The target is a PDZ domain-containing protein from Strongylidae, and the sequence here may be just one domain of it. The binder is a nanobody.

Target sequence: MPIYLTILGGPPWGMRLGNDQELRPIIARTLSNGRAAKEGVKPGDVLQSVNNIPVFTCKQAHALIQKSHGKLRLGIAK

Starting nanobody: EVQLQESGGGLVQAGGSLRLSCAASGSSISNYMAGWYRQAPGKQREVVAVISGDGRTRYVDSVKGRFTISRDNAKNTVYLQMNSLKPEDTAVYYCNVELSPTRGDDEWGKGTLVTVSS

The site includes strand residues R16 to D20 and L23 to P25, loop residues Q21, E22, F56 and T57, and helical residues C58, K59 and H62. At the start, the nanobody's CDR2 and nearby framework cover the target's L23 and F56, with M33 of CDR1 also against L23, while CDR3 gathers around the target's K59. Numbering is sequential along each chain and follows no antibody scheme.

Every structure and outcome here comes from a prediction model, and none has been measured in an assay. Each candidate is made from, and compared with, the best design so far, called the template. Mutations are always in the nanobody.

S52->E, in CDR2, is predicted to diminish binding. The small serine rests against the target's L23, and with glutamate the model cannot place the nanobody reliably. A longer, charged side chain probably sits badly beside that leucine.

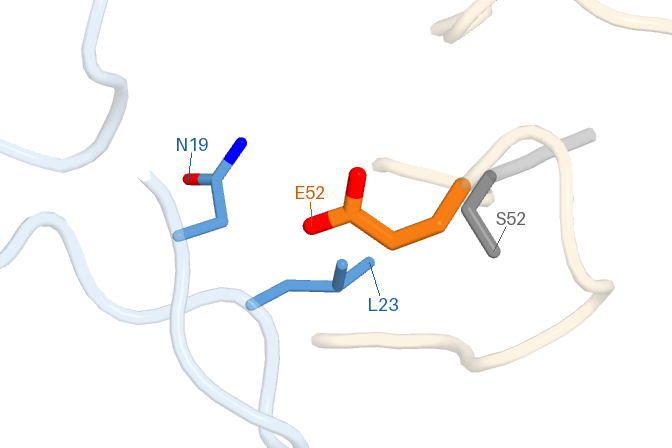
S52->E laid onto the template's pose near target N19 and L23, with the old side chain gray, the new one orange and the target's residues blue. These views use one predicted model apiece and draw its polar contacts as dashes; the text follows the consensus of the predictions, so the two can differ.

G53->S with R58->N, both in CDR2, gives a much poorer predicted binder. G53 has no consistent contact, but R58 lies against the target's L23, R24 and F56 and hydrogen bonds to the F56 backbone. The candidate's pose is uncertain. Shortening the arginine is the likelier cause, though the two mutations are not separated.

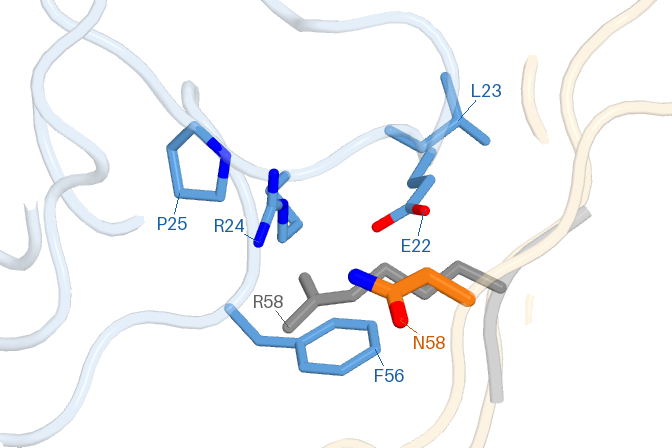
R58->N with target E22, L23, R24, P25 and F56.

With V50->Y in CDR2, predicted affinity decreases. The valine makes a hydrophobic contact with the target's F56, whereas the tyrosine version has no dependable pose. The ring may be too bulky for this space.

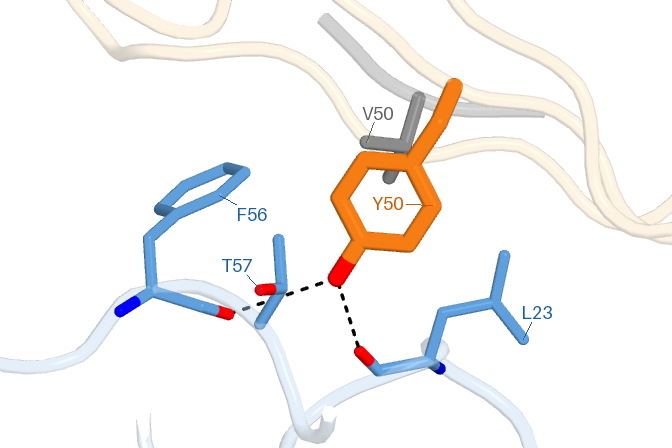
V50->Y with target L23, F56 and T57.

Y59->G in CDR2 plus D106->Y in CDR3 makes the nanobody less likely to bind, by the model. Y59 only grazes the target's F56, while D106 forms a salt bridge with the target's K59 that tyrosine cannot replace. No clear pose emerges, and either the lost charge or a more flexible backbone at the glycine could be responsible.

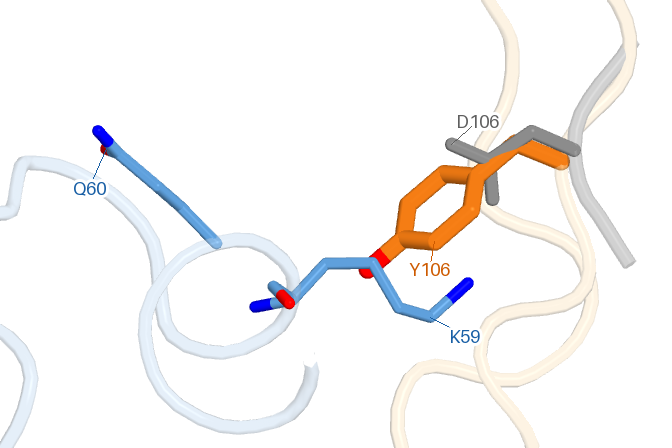
D106->Y laid onto the template's pose near target K59 and Q60.

T57->Y in CDR2 and T102->R in CDR3 together are predicted to boost binding. Position 57 stays in marginal contact with the target's E22 and L23. At 102, threonine only skims the target's K59 and H62, whereas arginine lies against R16 and H62. That brings two positive charges close, but arginines can stack, and the added contact may outweigh the repulsion. The visible change is at 102, though neither mutation is tested alone here. Both enter the template.

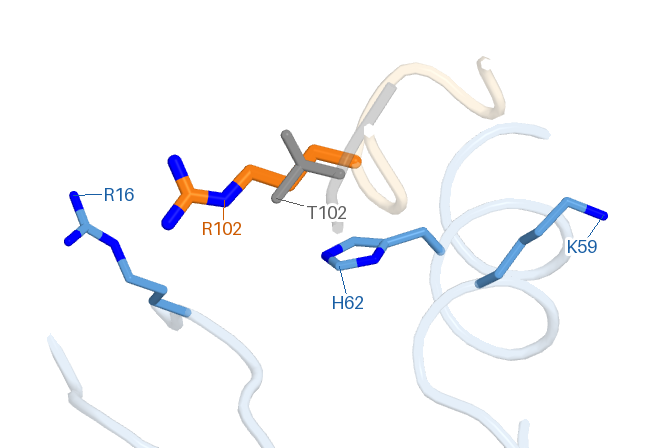
T102->R with target R16, K59 and H62.

I51->R, in CDR2, yields a poorer predicted binder. Both side chains only brush the target's L23, but framework V60 loses its contact with the target's F56. Position 51 usually points into a nanobody's core, so a charge here may disturb how CDR2 sits.

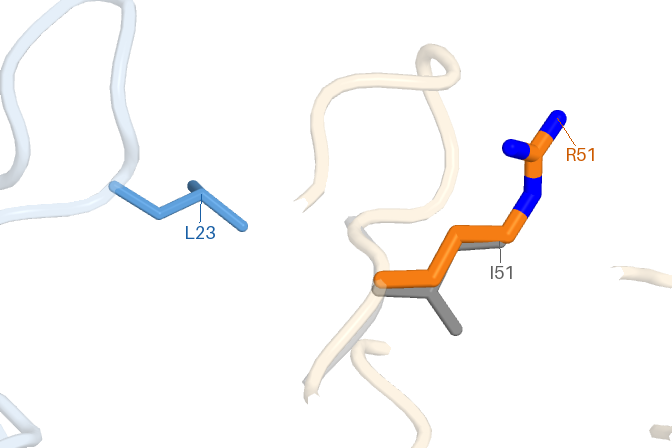
I51->R beside target L23.

Predicted affinity increases with P101->F in CDR3. Proline contacts only the target's K59, while phenylalanine fits against L17, C58, K59 and H62, spanning strand and helix. The neighboring R102 also gains a hydrogen bond to the target's L17 backbone, although V50 eases away from F56. The ring appears to fill a hydrophobic recess and position the loop. F101 joins the template.

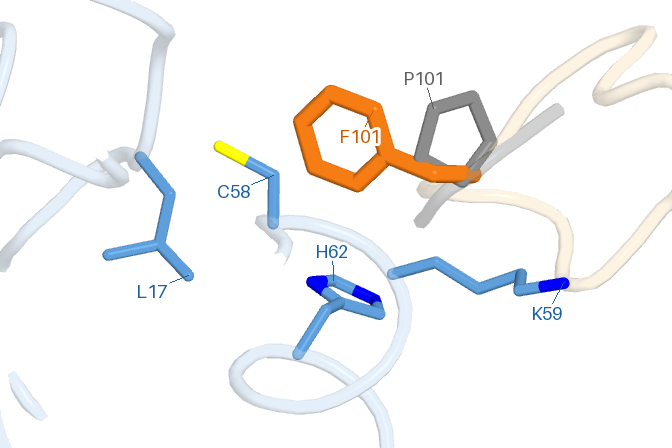
P101->F with target L17, C58, K59 and H62.

The pair Y57->R and F101->L is predicted to diminish binding sharply. Position 57 remains peripheral, but leucine at 101 keeps none of the ring's contacts consistently. R102 also comes off the target's R16, and the nanobody's N96 loses a hydrogen bond to K59. The losses cluster in CDR3, which points to 101 without isolating it.

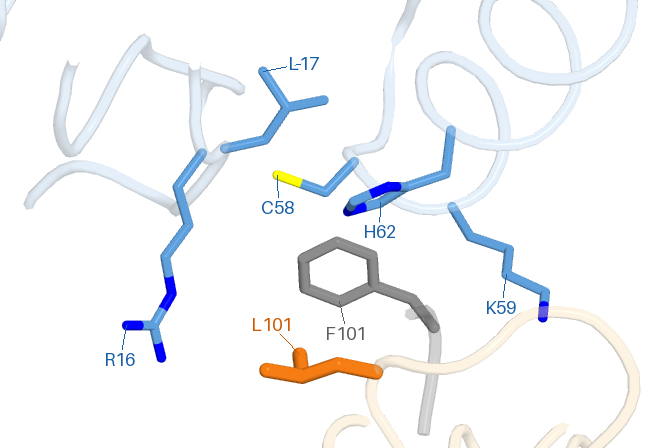
F101->L with target R16, L17, C58, K59 and H62.

Combining M33->E in CDR1 with R56->N in CDR2 leaves the nanobody far less likely to bind, by the model. Both original residues lean on the target's L23, and R56 also contacts Q21 and hydrogen bonds to the D20 backbone. The candidate has no reliable pose. A charge beside the leucine and a shorter reach toward D20 are both plausible causes.

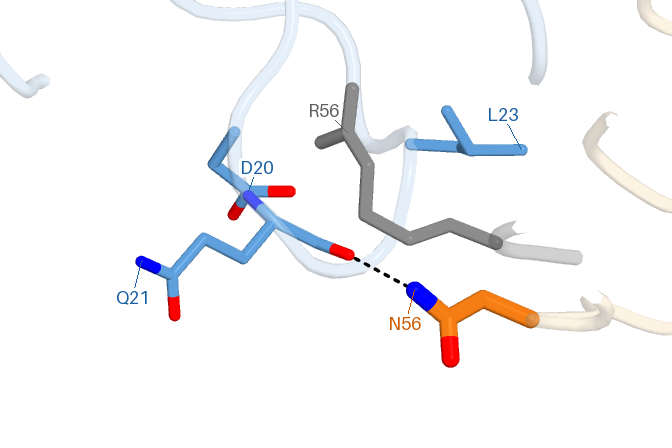
R56->N with target D20, Q21 and L23.

F101->L on its own makes a much poorer predicted binder. Of the ring's partners on the target, leucine keeps only C58. R102 loses its contact with R16 and its hydrogen bond to the L17 backbone, and N96 lets go of K59. V50 regains F56, which does not compensate. So this mutation is enough for a large predicted loss, and hydrophobicity without the ring's size and shape seems insufficient.

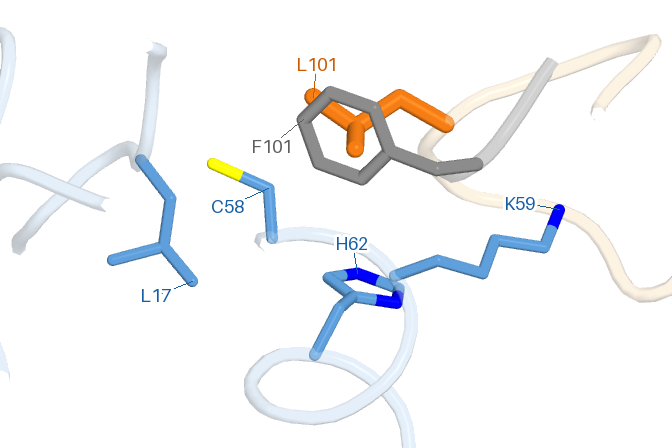
F101->L with target L17, C58, K59 and H62.

When F101->P is paired with D105->L, both in CDR3, predicted affinity decreases. Position 105 has no regular contact in either form. The restored proline reaches only the target's K59, and R102 again loses R16 and the L17 backbone. This supports the idea that the phenylalanine helps hold its neighbor in place.

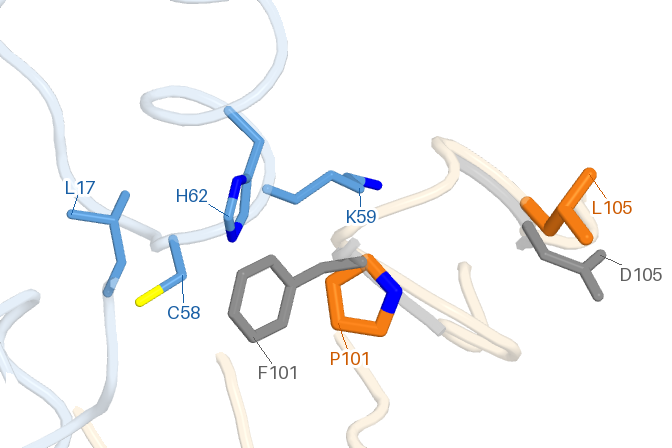
F101->P and D105->L with target L17, C58, K59 and H62.

R102->H is predicted to diminish binding. The histidine's backbone hydrogen bonds to the target's H62, and D106 gains contact with K59, but the arginine's interactions with R16 and the L17 backbone disappear. Removing the like-charge pairing brings no net benefit, probably because histidine is too short to reach the strand.

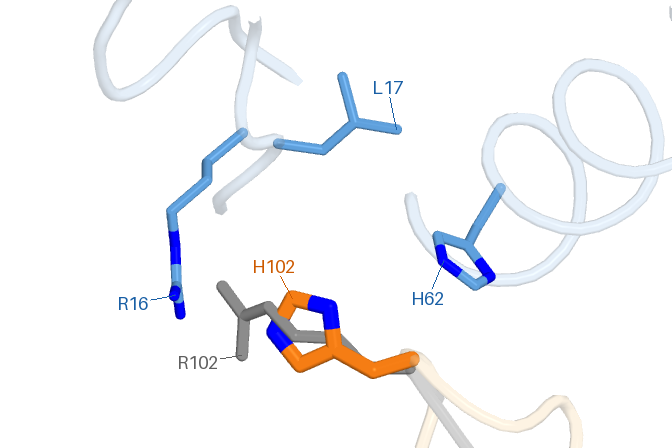
R102->H with target R16, L17 and H62.

Y59->F together with R102->Y gives a poorer predicted binder. Position 59 grazes the target's F56 with or without its hydroxyl. Y102 rests against the target's H62 and hydrogen bonds to it through its own backbone, but it misses R16 and L17. As with histidine, a ring seems to engage the helix while giving up the strand.

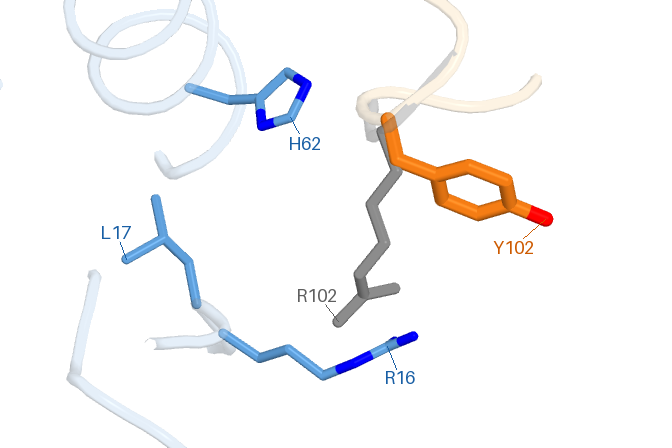
R102->Y with target R16, L17 and H62.

With R58->N and F101->P, predicted affinity decreases steeply. The pair removes both the arginine lying across the target's L23, R24 and F56 and the ring between L17 and the helix, and the model finds no convincing pose. The drop exceeds that of the earlier proline reversion, suggesting that R58 contributes.

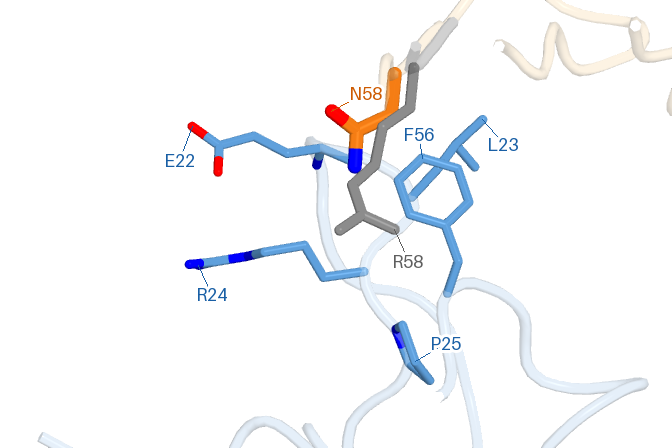
R58->N with target E22, L23, R24, P25 and F56.

R58->Y alone leaves the nanobody much less likely to bind, by the model. The pose becomes uncertain, so no new contacts can be read, but the result does isolate position 58. Bulk is apparently no substitute for arginine, whose flexible stem can follow the target's L23 and F56 while its tip donates a hydrogen bond to the backbone.

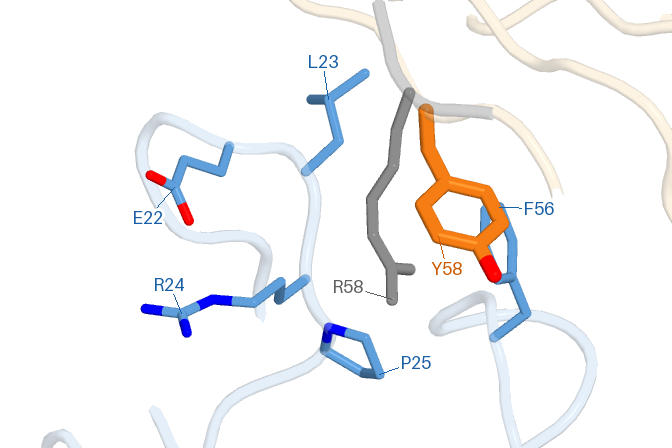
R58->Y laid onto the template's pose near target E22, L23, R24, P25 and F56.

V50->I with D106->E produces a better predicted binder. In the template, valine is only loosely in touch with the target's L23, F56 and T57, and isoleucine sits firmly against them. One extra carbon seems to fill a space where tyrosine may have been too large. Glutamate at 106 preserves the salt bridge to the target's K59. The share of each mutation is unknown, and both are carried into the template.

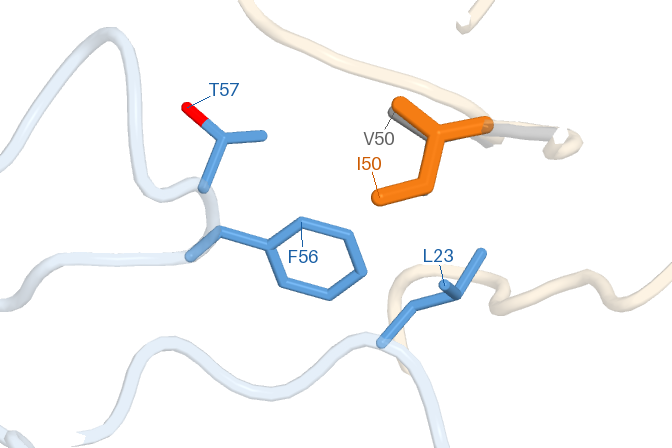
V50->I with target L23, F56 and T57.

R56->W and R58->I together are predicted to diminish binding greatly. The arginines both contact the target's L23, and they hydrogen bond to the backbone at D20 and F56 respectively. With the replacements, the model cannot settle on a pose. Although this patch is partly hydrophobic, it seems to need well-placed hydrogen bond donors too.

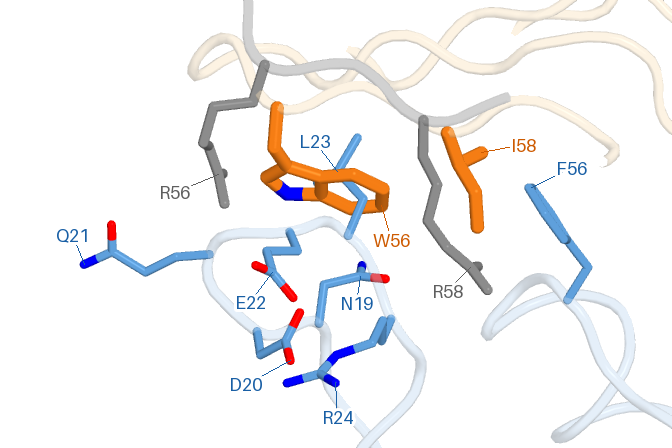
R58->I and R56->W laid onto the template's pose near target N19 to R24 and F56.

R56->N alongside F101->Q gives a far poorer predicted binder. N56 keeps the target's L23 but loses the bond to the D20 backbone. Q101 only skims L17, G18, N19, C58 and H62, as might be expected of a polar side chain in a hydrophobic recess. R102 loses R16 and the L17 backbone, and framework Y37 loses a hydrogen bond to K59, though E106 gains contact with that lysine. Both mutations may contribute.

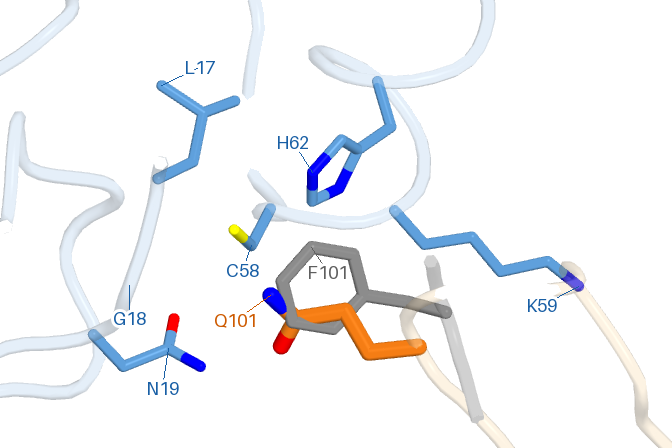
F101->Q with target L17, G18, N19, C58, K59 and H62.

For Y57->Q with R102->S, predicted affinity decreases. Position 57 stays at the margin, just brushing the target's L23. Serine at 102 makes only glancing contact with H62 and Q66, giving up the arginine's hold on R16, L17 and H62, and F101 slips off L17. The two CDR3 residues appear to support each other.

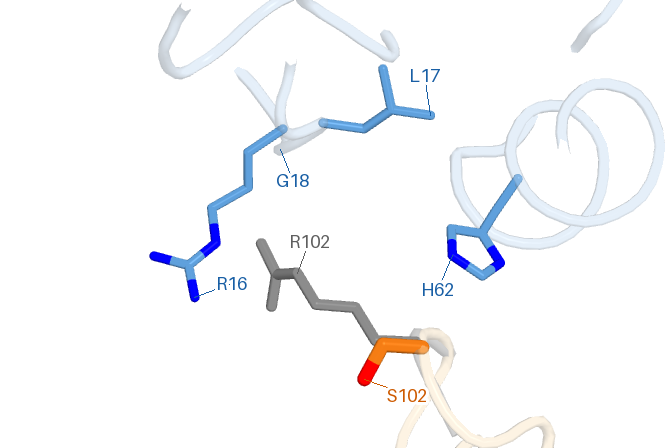
R102->S with target R16, L17, G18 and H62.

The best design overall carries V50->I, T57->Y, P101->F, T102->R and D106->E. It is a much better predicted binder than the starting nanobody, and the model is confident in its interface.

Final nanobody: EVQLQESGGGLVQAGGSLRLSCAASGSSISNYMAGWYRQAPGKQREVVAIISGDGRYRYVDSVKGRFTISRDNAKNTVYLQMNSLKPEDTAVYYCNVELSFRRGDEEWGKGTLVTVSS

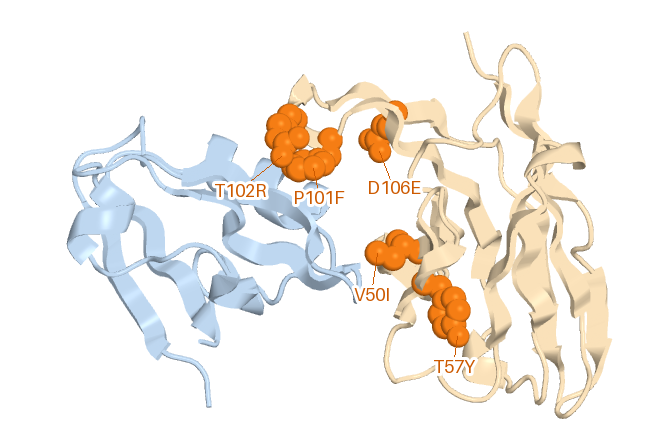
The whole final complex, with the target pale blue, the nanobody pale orange and the side chains that differ from the start as orange spheres.

Around the target's L23 and F56, the predictions favor close, moderately sized side chains. Isoleucine suits nanobody position 50 and serine suits 52, with M33, V47 and V60 completing the surface. Arginine is favored at 58, and probably at 56, where mutations are only tried in pairs. Each combines side-chain contact with a hydrogen bond to the target's backbone.

Between the target's L17 and its helix, the predictions favor phenylalanine at 101 over proline, leucine or glutamine. Beside it they favor arginine at 102, which reaches both strand and helix despite the target's nearby R16. The target's K59 is met by an acid at 106, hydrogen bonds from Y37 and N96, and contact from E98. Position 57 stays peripheral, with no clear preference of its own.

The changes to avoid, by these predictions, are a large ring at 50, arginine at 51, glutamate at 52, and any of the tested replacements for R58, F101 or R102.